Side-chain edits in an antibody Fv against a Weeksellaceae plasmid stabilization protein

The target is a plasmid stabilization protein from Weeksellaceae: MAEIKVEWTHFAKKQRDEIFEYWNNRNKSNSYSKKLNLVIKEKTNQLKLQPFSGKKTINETTRMLVFKNYSLIYNIEPETISIISFWENHQNPEALENILGL

The starting Fv, with each chain numbered sequentially, is: VH: EVQLVESGGGLVKPGGSLRLSCAASGFFLLVYYMHWVRQTPEKRLEWVATIDEGGTKTYFPDSVKGRFTISRDNAKNSLYLQMNSLRAEDTAVYYCARIDVLFDDDGEYIRAVWGQGTTVTVSS VL: DIVMTQTPLSLSVTPGQPASISCKSSQRLVDSDGYDLLNWYLQKPGQSPQLLIYYASRRASGVPDRFSGSGSGTDFTLKISRVEAEDVGVYYCMQSDKPPYTFGGGTKVEIK

Co-folded model of the target and the binder:
């Protein structure tokens, strides 16, 4: 049985890494970014099991998973969950509209 | 399904202008690097333009720099190539392409999607 | 500009036989992370280019394992272990290391 994999676009990976860098610099420690990374992995593992569990956006296959102050936008593809964007909600309140061309 | 469809090609005289369009479906242009590549009548492939993810930086070879611009319209999910001061050597089939660096647990990999091409002929 | 030189310019191959295409770059292509940023594309008759190999040796998704890439630095090779009818077309190497990104002149592969 083929397993669903999670892939990150370069754009999404860059956004995530910038958030980690922000917290590392603010806290002078990588402790919070390590915890955040574990939560992200828990959420992406959830999507492997339940791909359609995120909030529907403009169509059935482009979805958003919100947890705490973060939004994770993903596409459901055959055997793949593609993470296309990740941001902290207070920094980018209109990011969803920009990504979707609204 | 991920798809790219180019349009706007045609016959134009030297010194003229032409705007090519690339309509994307199945993905959102903003989050990907997008490219224009052309194929000359001699079947040589030449890179022409790149726009980065987020749409803030653009890149061109010297052969077209200053004459071509690349842009996108997120609401229409479309990529554009504005070509000015056209020359006979600009005659080619123009392709738009999405060339991705992607990341999973095993590391990074490349995926590429090309349109069908649109033909530009620069001739007097 | 990095010049990419392909040899041969054409190949006529008996079905089931191997084929080999050479690509030489005028400068080393290995960059910051140790990857050789050399790619191979196939353009079948009437089609747009399709990616076969990236990072010199990695097959793109859906590419049959009869295609393999090798080499490093300035010397790269694409091999087809057994040529099939659907492998007919023009093969291009391409460097994506340093702008302007450049392609080889192409190698036309035909069936005898």
């Amino acid at each position: 049985m083929a397993e669903i994999k999670v892939e990150w676009t370069h754009f999404a990976k860059k956004q995530r890494d910038e958030i980690f860098e922000y917290w590392n610099n603010r806290n002078k420690s990588n402790s919070y970014s390590k915890k955040l990374n574990l939560v992200i992995k828990e959420k992406t593992n959830q999507l492997k099991l339940q791909p359609f569990s995120g909030k529907k956006t403009i169509n059935e296959t482009t979805r958003m998973l919100v947890f705490k102050n973060y939004s994770l936008i993903y596409n459901i593809e055959p055997e793949t969950i593609s993470i296309i964007s990740f941001w902290e909600n207070h920094q980018n309140p209109e990011a969803l509209e920009n990504i979707l061309g609204l | 399904e991920v798809q790219l469809v180019e349009s706007g090609g045609g016959l134009v005289k030297p010194g003229g202008s032409l705007r090519l369009s690339c309509a994307a479906s199945g993905f959102f242009l903003l989050v990907y690097y997008m490219h224009w590549v052309r194929q000359t009548p001699e079947k040589r492939l030449e890179w022409v333009a790149t726009i980065d993810e987020g749409g803030t930086k653009t890149y061109f070879p010297d052969s077209v720099k200053g004459r071509f611009t690349i842009s996108r319209d997120n609401a229409k999910n479309s990529l554009y190539l504005q070509m000015n001061s056209l020359r006979a050597e600009d005659t080619a089939v123009y392709y738009c392409a999405r060339i991705d660096v992607l990341f999973d647990d095993d590391g990074e990999y490349i995926r590429a999607v090309w349109g069908q091409g649109t033909t530009v002929t620069v001739s007097s | 500009d990095i010049v990419m030189t392909q040899t041969p310019l054409s190949l006529s191959v008996t079905p089931g036989q191997p084929a080999s295409i050479s690509c030489k770059s005028s400068q080393r292509l290995v960059d910051s992370d140790g990857y050789d940023l050399l790619n191979w594309y196939l353009q079948k008759p009437g089609q747009s280019p399709q990616l076969l190999i990236y990072y010199a040796s990695r097959r793109a998704s859906g590419v049959p394992d009869r295609f393999s890439g090798s080499g490093s630095g300035t010397d790269f090779t694409l091999k087809i272990s057994r040529v099939e009818a659907e492998d007919v077309g023009v093969y291009y190497c391409m460097q994506s290391d340093k702008p302007p990104y450049t392609f080889g002149g192409g190698t036309k592969v035909e069936i005898k």

All structures and binding verdicts here are computed predictions, and none has been checked by experiment.

1. For heavy p.Tyr109Asn, the predicted verdict is an impaired binder relative to the starting design, our incumbent. Heavy Tyr109, in CDR-H3, hydrogen-bonds to Lys5 and Glu7 on a target strand and also rests against that glutamate. Asparagine keeps only the hydrogen bond to target Glu7, and heavy Asp104 now lies close to the same acid. Lost contacts and repulsion between the carboxylates probably both contribute.

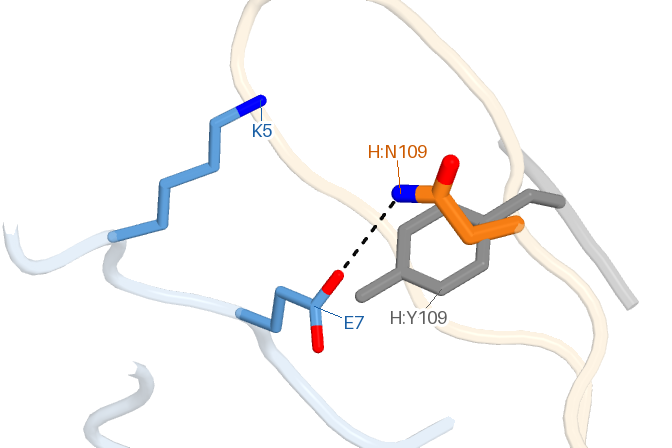
Heavy p.Tyr109Asn, with the old side chain in gray, the new one in orange, and target Lys5 and Glu7 in blue. Throughout, dashed lines are the polar contacts of just the one model drawn; only those that persist from model to model count as bonds in the text.

2. If the binder takes heavy p.Asp104Phe, the complex is expected to form far less readily. The incumbent's aspartate, also in CDR-H3, makes a salt bridge with target Lys5. The mutant cannot be placed reliably on the target, so there are no new contacts to read. The cause could be the missing charge, the bulk of a ring beside the strand, or both.

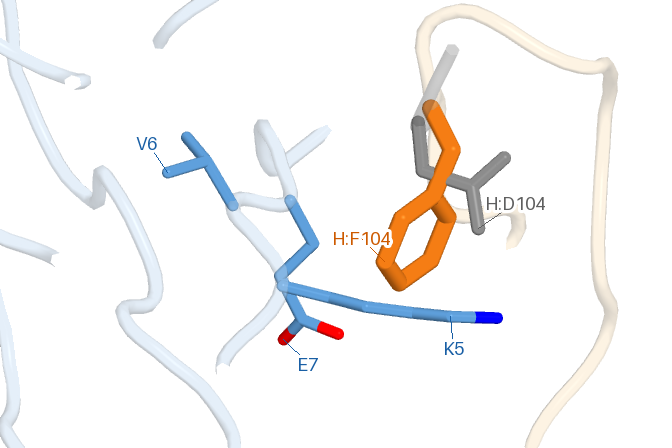
Heavy p.Asp104Phe beside target Lys5, Val6 and Glu7.

3. Heavy p.Asp104Leu/p.Tyr109Lys is computed to bind far more weakly. Together these edits remove the acid that pairs with target Lys5 and the tyrosine that spans target Lys5 and Glu7, and no dependable binding mode emerges. A new positive charge near the target lysine may be unfavorable, but the two effects cannot be separated.

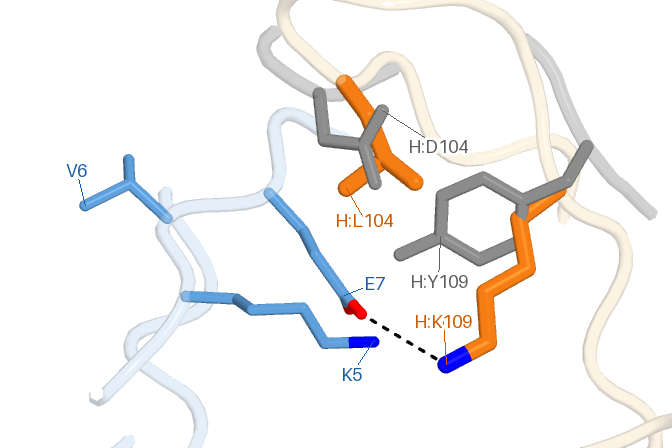
Heavy p.Asp104Leu/p.Tyr109Lys with target Lys5, Val6 and Glu7.

4. The heavy p.Tyr109Asp mutant is predicted to be a severely impaired binder. It gives up the ring and hydroxyl that engage target Lys5 and Glu7, and its position on the target is uncertain. Aspartate is as short as asparagine and would also bring a negative charge toward target Glu7, which may explain why it fares worse than the amide.

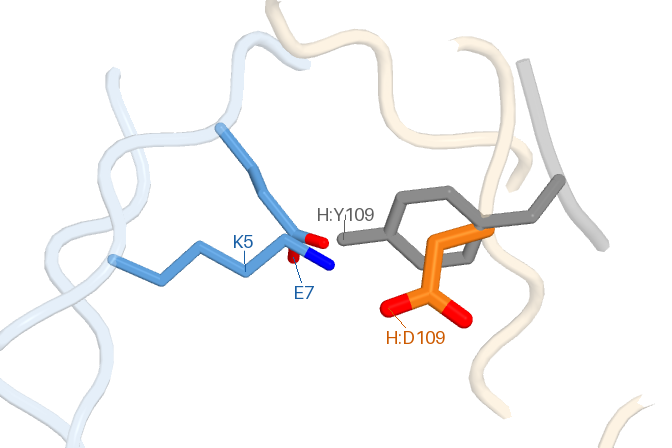
Heavy p.Tyr109Asp near target Lys5 and Glu7.

5. With heavy p.Leu102Asn, the modelled complex forms much less readily. In the incumbent, this CDR-H3 leucine lies against target Thr9, while its neighbors, heavy Val101 and Phe103, make main-chain hydrogen bonds to target His10 and Trp8, respectively. The mutant gives no trustworthy structure of the complex. Plausibly the leucine provides nonpolar cover for that backbone pairing, which a polar amide would do poorly.

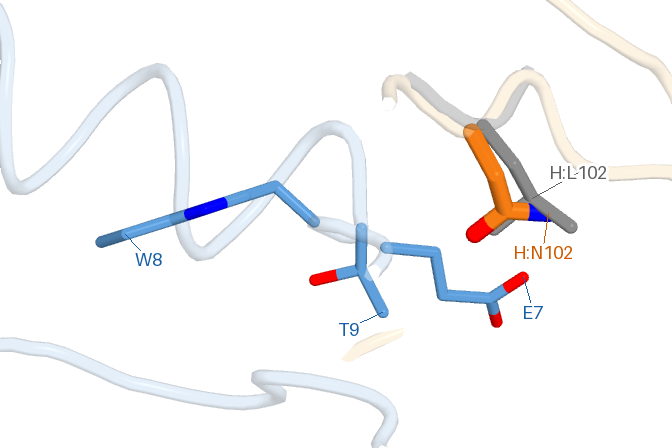
Heavy p.Leu102Asn alongside target Glu7, Trp8 and Thr9.

6. For heavy p.Glu108Ile, computed binding is essentially unaltered. Although the position belongs to CDR-H3, neither glutamate nor isoleucine makes a persistent contact with the target. That presumably explains why trading a charge for a branched hydrocarbon matters so little. The edit is not carried forward.

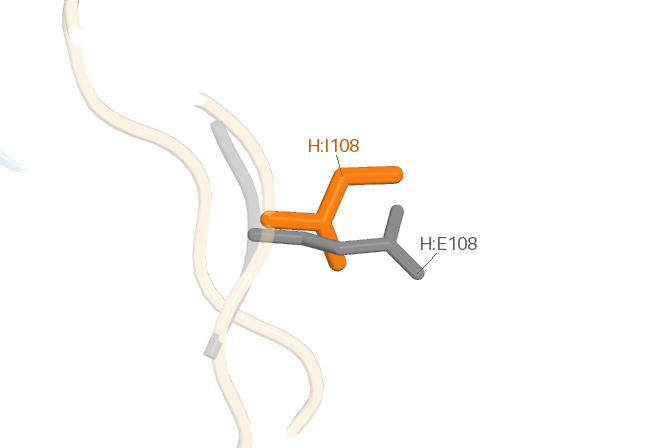
Heavy p.Glu108Ile, with no target residue near enough to draw.

7. The prediction for heavy p.Leu102Pro is a badly impaired binder. The leucine that meets target Thr9 is gone, and the Fv finds no well-defined placement. Proline restricts the backbone and lacks an amide hydrogen, so it may distort the stretch that pairs with the target strand. Since asparagine also fares badly here, simply losing the leucine could be enough.

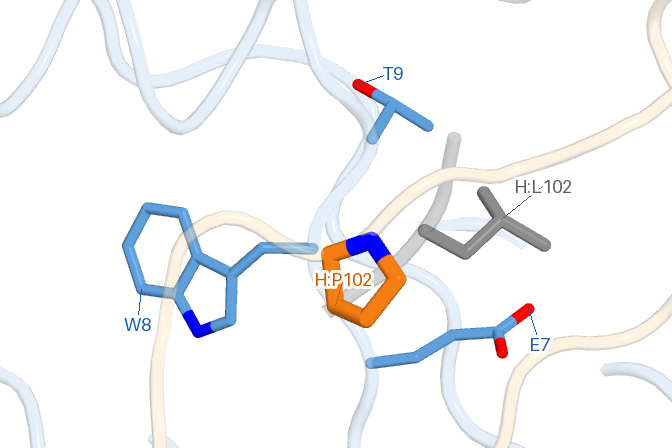
Heavy p.Leu102Pro with target Glu7, Trp8 and Thr9.

8. If the binder carries heavy p.Val31Tyr, its complex is predicted to form far less readily. This CDR-H1 valine sits against Phe11, on a target helix. A second aromatic ring might seem a natural partner for a phenylalanine, but the mutant yields no credible docking. The likely reading is that the site has too little room for tyrosine.

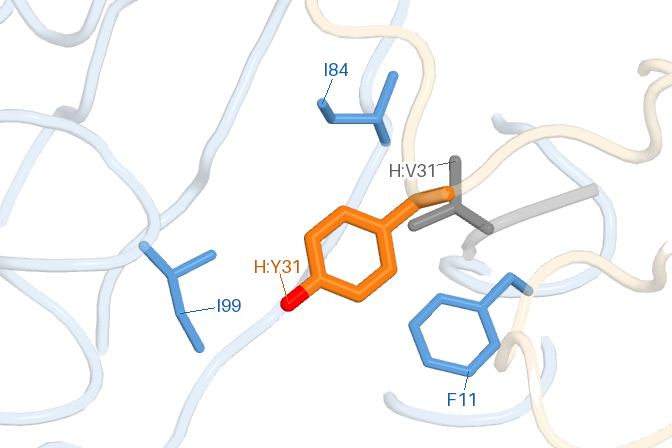
Heavy p.Val31Tyr among target Phe11, Ile84 and Ile99.

9. Heavy p.Phe103Met gives much weaker computed binding. The CDR-H3 phenylalanine contacts target Trp8, His10 and Lys13 while its main chain hydrogen-bonds to that of the tryptophan. The mutant's bound geometry is too uncertain to interpret. Methionine is hydrophobic but flexible and lacks a flat face, which suggests that this surface favors a ring.

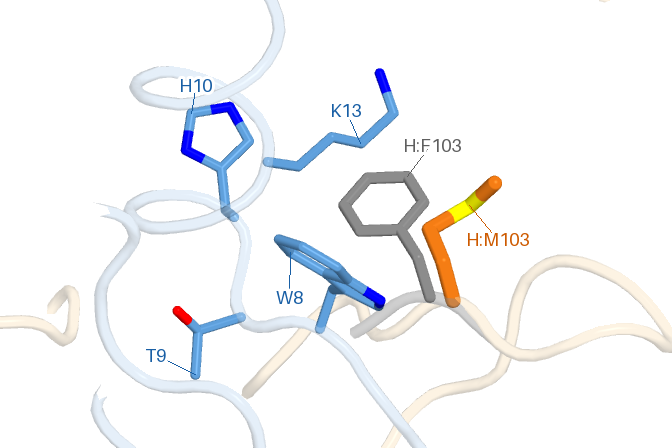
Heavy p.Phe103Met with target Trp8, Thr9, His10 and Lys13.

10. For heavy p.Val31Leu, the modelled verdict is a strongly impaired binder. Leucine preserves the nonpolar character of the valine that touches target Phe11, yet the complex can no longer be modelled with confidence. Taken with the tyrosine result, this points to a shape constraint, in which even one extra carbon and a shifted branch point are hard to accommodate.

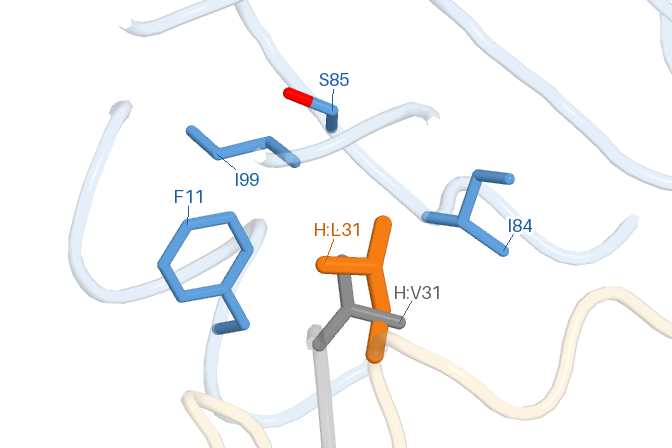
Heavy p.Val31Leu among target Phe11, Ile84, Ser85 and Ile99.

11. With heavy p.Gly54Ile, the complex is expected to form less readily. The CDR-H2 glycine only grazes target Phe11, whereas isoleucine sits properly against it. Elsewhere, however, heavy Phe28 loses its contact with target Ile84, and heavy Glu53 no longer leans on target His10. The added bulk seems to gain a local contact by nudging other residues out of position.

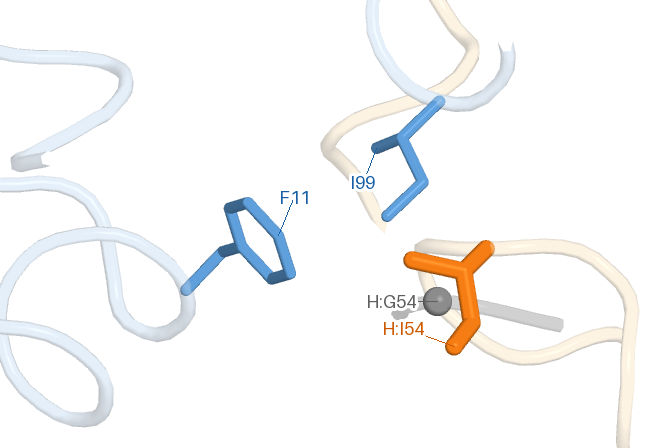
Heavy p.Gly54Ile near target Phe11 and Ile99.

12. Heavy p.Tyr109Trp is computed to bind much more weakly. Tryptophan stays aromatic, but it is larger and lacks the hydroxyl that lets tyrosine hydrogen-bond to both target Lys5 and Glu7. No reliable arrangement is found for the mutant. With asparagine and aspartate also doing worse, the position appears to favor tyrosine's particular combination of reach, shape and polarity.

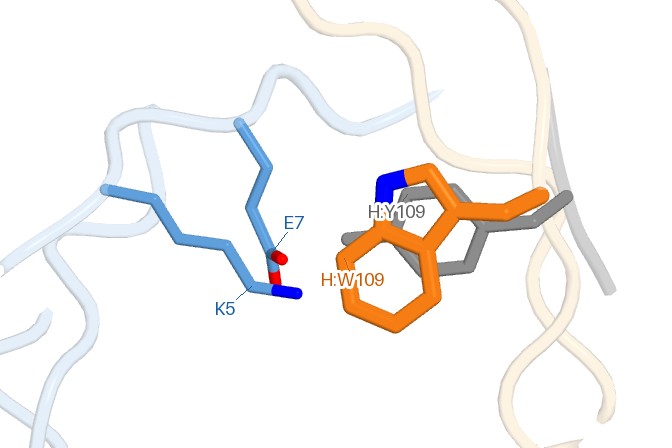
Heavy p.Tyr109Trp beside target Lys5 and Glu7.

13. The heavy p.Phe103Tyr mutant is predicted to be an improved binder, and it becomes the incumbent. Tyrosine keeps the main-chain hydrogen bond with target Trp8 and lies against target Trp8, His10 and Lys13, just as phenylalanine does. The contacts therefore do not explain the gain, although a hydroxyl may suit the partly polar surroundings.

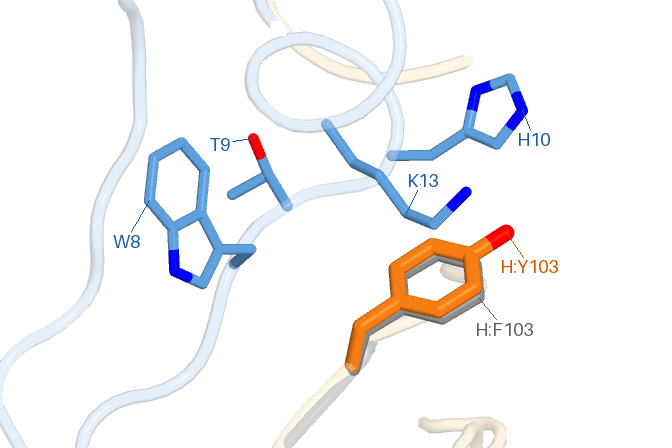
Heavy p.Phe103Tyr with target Trp8, Thr9, His10 and Lys13.

14. If this incumbent takes heavy p.Tyr103Ala, the complex is predicted to form far less readily. Cutting back to a methyl group removes the ring that covers target Trp8, His10 and Lys13, and leaves the binding mode unresolved. Alanine could in principle make the same main-chain hydrogen bond, so, as with methionine, the missing ring is the likely cause.

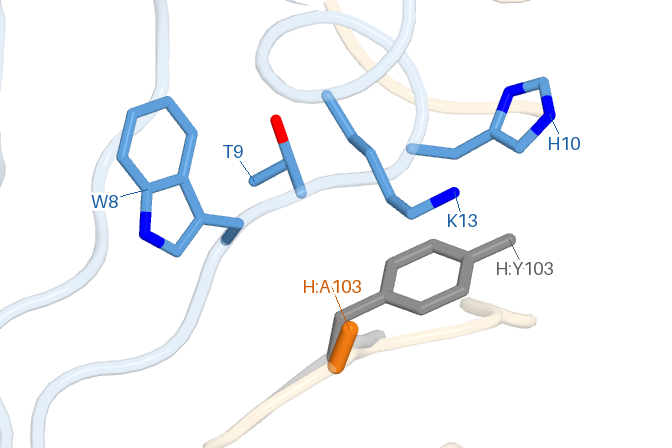
Heavy p.Tyr103Ala next to target Trp8, Thr9, His10 and Lys13.

15. Heavy p.Glu53Asp gives tighter computed binding and is carried forward with heavy Tyr103. In CDR-H2, both acids hydrogen-bond to target His10 and the backbone of target Phe11, and both touch that phenylalanine. Aspartate stops leaning on the histidine but makes a salt bridge with target Lys14, which glutamate shows in the starting design though not in the incumbent. Heavy Val31 also reaches target Ile84 and heavy Asp105 pairs with target Lys48, while heavy Val101 loses its backbone bond to target His10. The shorter acid may seat the loops better around the start of the helix.

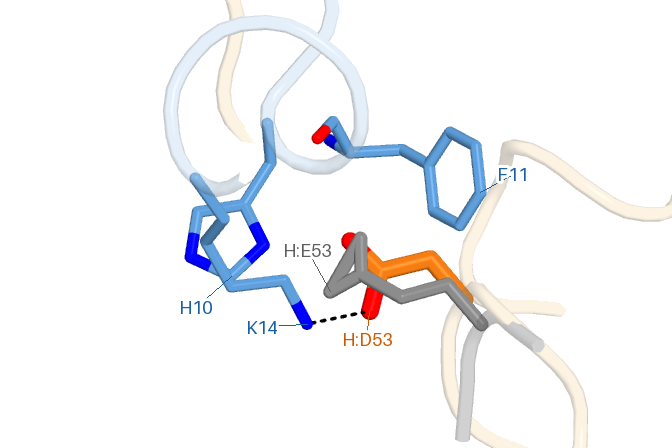
Heavy p.Glu53Asp with target His10, Phe11 and Lys14.

16. For heavy p.Phe28Leu, the predicted verdict is an impaired binder. This CDR-H1 ring spans a largely nonpolar patch formed by target Ile58, Thr62, Ile84 and Leu100. Leucine retains the aliphatic partners but misses the threonine. The salt bridge from heavy Asp105 to target Lys48 also goes, although heavy Tyr103 rests more steadily on target Trp8. Leucine is probably too small to cover the patch.

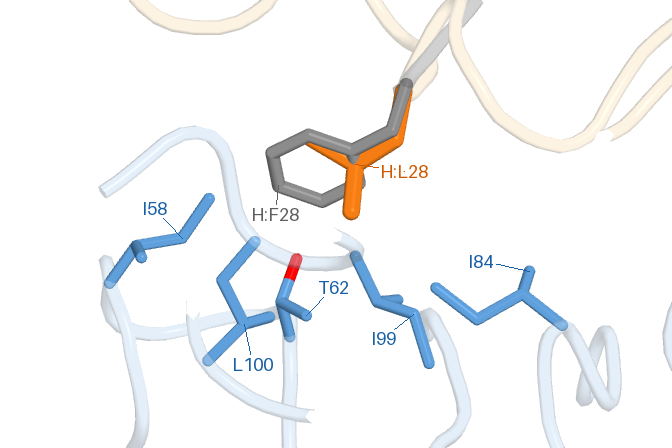
Heavy p.Phe28Leu among target Ile58, Thr62, Ile84, Ile99 and Leu100.

17. With heavy p.Leu30Phe/p.Asp104Thr, the complex is expected to form more readily, and both edits enter the incumbent. In CDR-H1, leucine touches target Asn98 and Ile99, whereas phenylalanine nestles among target Phe11, Leu96, Ile99 and Leu100. The threonine gives up the salt bridge to target Lys5 and lies against target Glu7. Heavy Phe28 gains target Ile99, heavy Val31 shifts from target Phe11 to Thr9, and heavy Tyr103 settles against target Trp8, while heavy Asp53 loses its hydrogen bonds to target His10 and Phe11. Better hydrophobic burial may outweigh the polar losses, but neither edit is tested alone, so neither can take the credit.

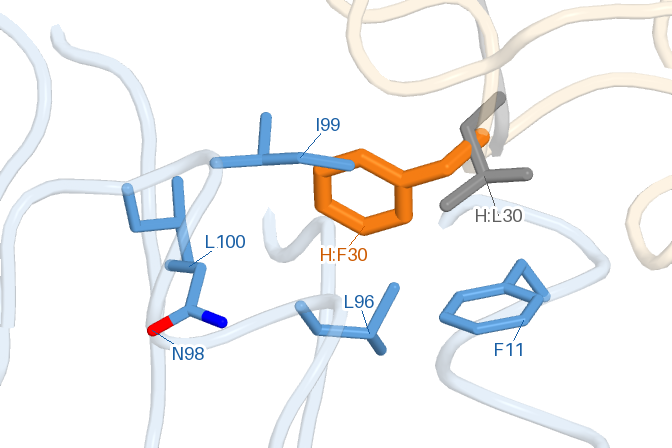
Heavy p.Leu30Phe among target Phe11, Leu96, Asn98, Ile99 and Leu100.

18. Heavy p.Asp53Val/p.Asp106Gln is computed to bind far more weakly. Valine touches target His10 and Phe11 but cannot keep the salt bridge to target Lys14. In CDR-H3, heavy Asp106 only brushes target Lys5, and glutamine makes no lasting contact. Heavy Phe30 also slips from target Leu96 and Leu100 toward Asn98, and heavy Val31 returns from target Thr9 to Phe11. The lost salt bridge and displaced ring are plausible causes, though the paired edits leave the blame unassigned.

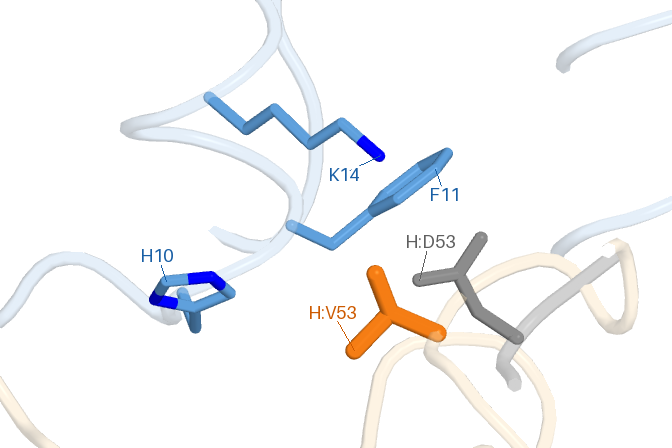
Heavy p.Asp53Val with target His10, Phe11 and Lys14.

The best design overall carries heavy p.Leu30Phe/p.Glu53Asp/p.Phe103Tyr/p.Asp104Thr, with the light chain unchanged. Its interface is modelled with confidence, and it is predicted to bind far better than the starting Fv.

Its sequence is: VH: EVQLVESGGGLVKPGGSLRLSCAASGFFLFVYYMHWVRQTPEKRLEWVATIDDGGTKTYFPDSVKGRFTISRDNAKNSLYLQMNSLRAEDTAVYYCARIDVLYTDDGEYIRAVWGQGTTVTVSS VL: DIVMTQTPLSLSVTPGQPASISCKSSQRLVDSDGYDLLNWYLQKPGQSPQLLIYYASRRASGVPDRFSGSGSGTDFTLKISRVEAEDVGVYYCMQSDKPPYTFGGGTKVEIK

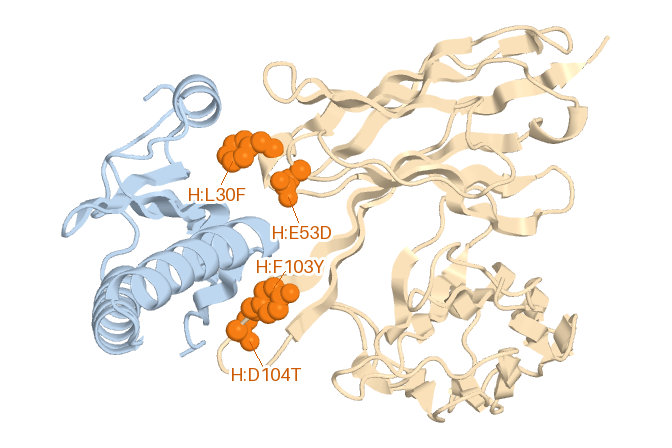
The whole final complex, with the target in pale blue, the binder in pale orange, and the side chains that differ from the start as orange spheres.

The predictions favor a binder that covers the target's nonpolar patch while pairing with the strand around target Trp8, and here the heavy chain does both. Phenylalanines at heavy 28 and 30 together cover target Phe11, Ile58, Thr62, Ile84, Leu96, Ile99 and Leu100, with a compact valine beside them at heavy 31. At heavy 53, the preference is for a short acid within reach of target Lys14.

Along the strand, the models favor leucine at heavy 102, against target Glu7 and Thr9, and an aromatic ring at heavy 103. Tyrosine is the best tried there, and in the final model it also hydrogen-bonds to target His10. Heavy Arg111, never varied, forms salt bridges with target Glu7 and Glu77. Heavy 104 appears to need a small side chain more than a charge, since threonine is accepted, at least alongside heavy Phe30. Heavy Tyr109 outperforms every replacement tried in the starting design, though it is not among the final model's steady contacts.

The predictions disfavor extra bulk at heavy 31 and 54, large hydrophobic residues at heavy 104, asparagine or proline at heavy 102, and removal of the rings at heavy 28 and 103. The edits that survive all keep a side chain's broad character, whether nonpolar, aromatic, acidic or small and polar, while adjusting its fit.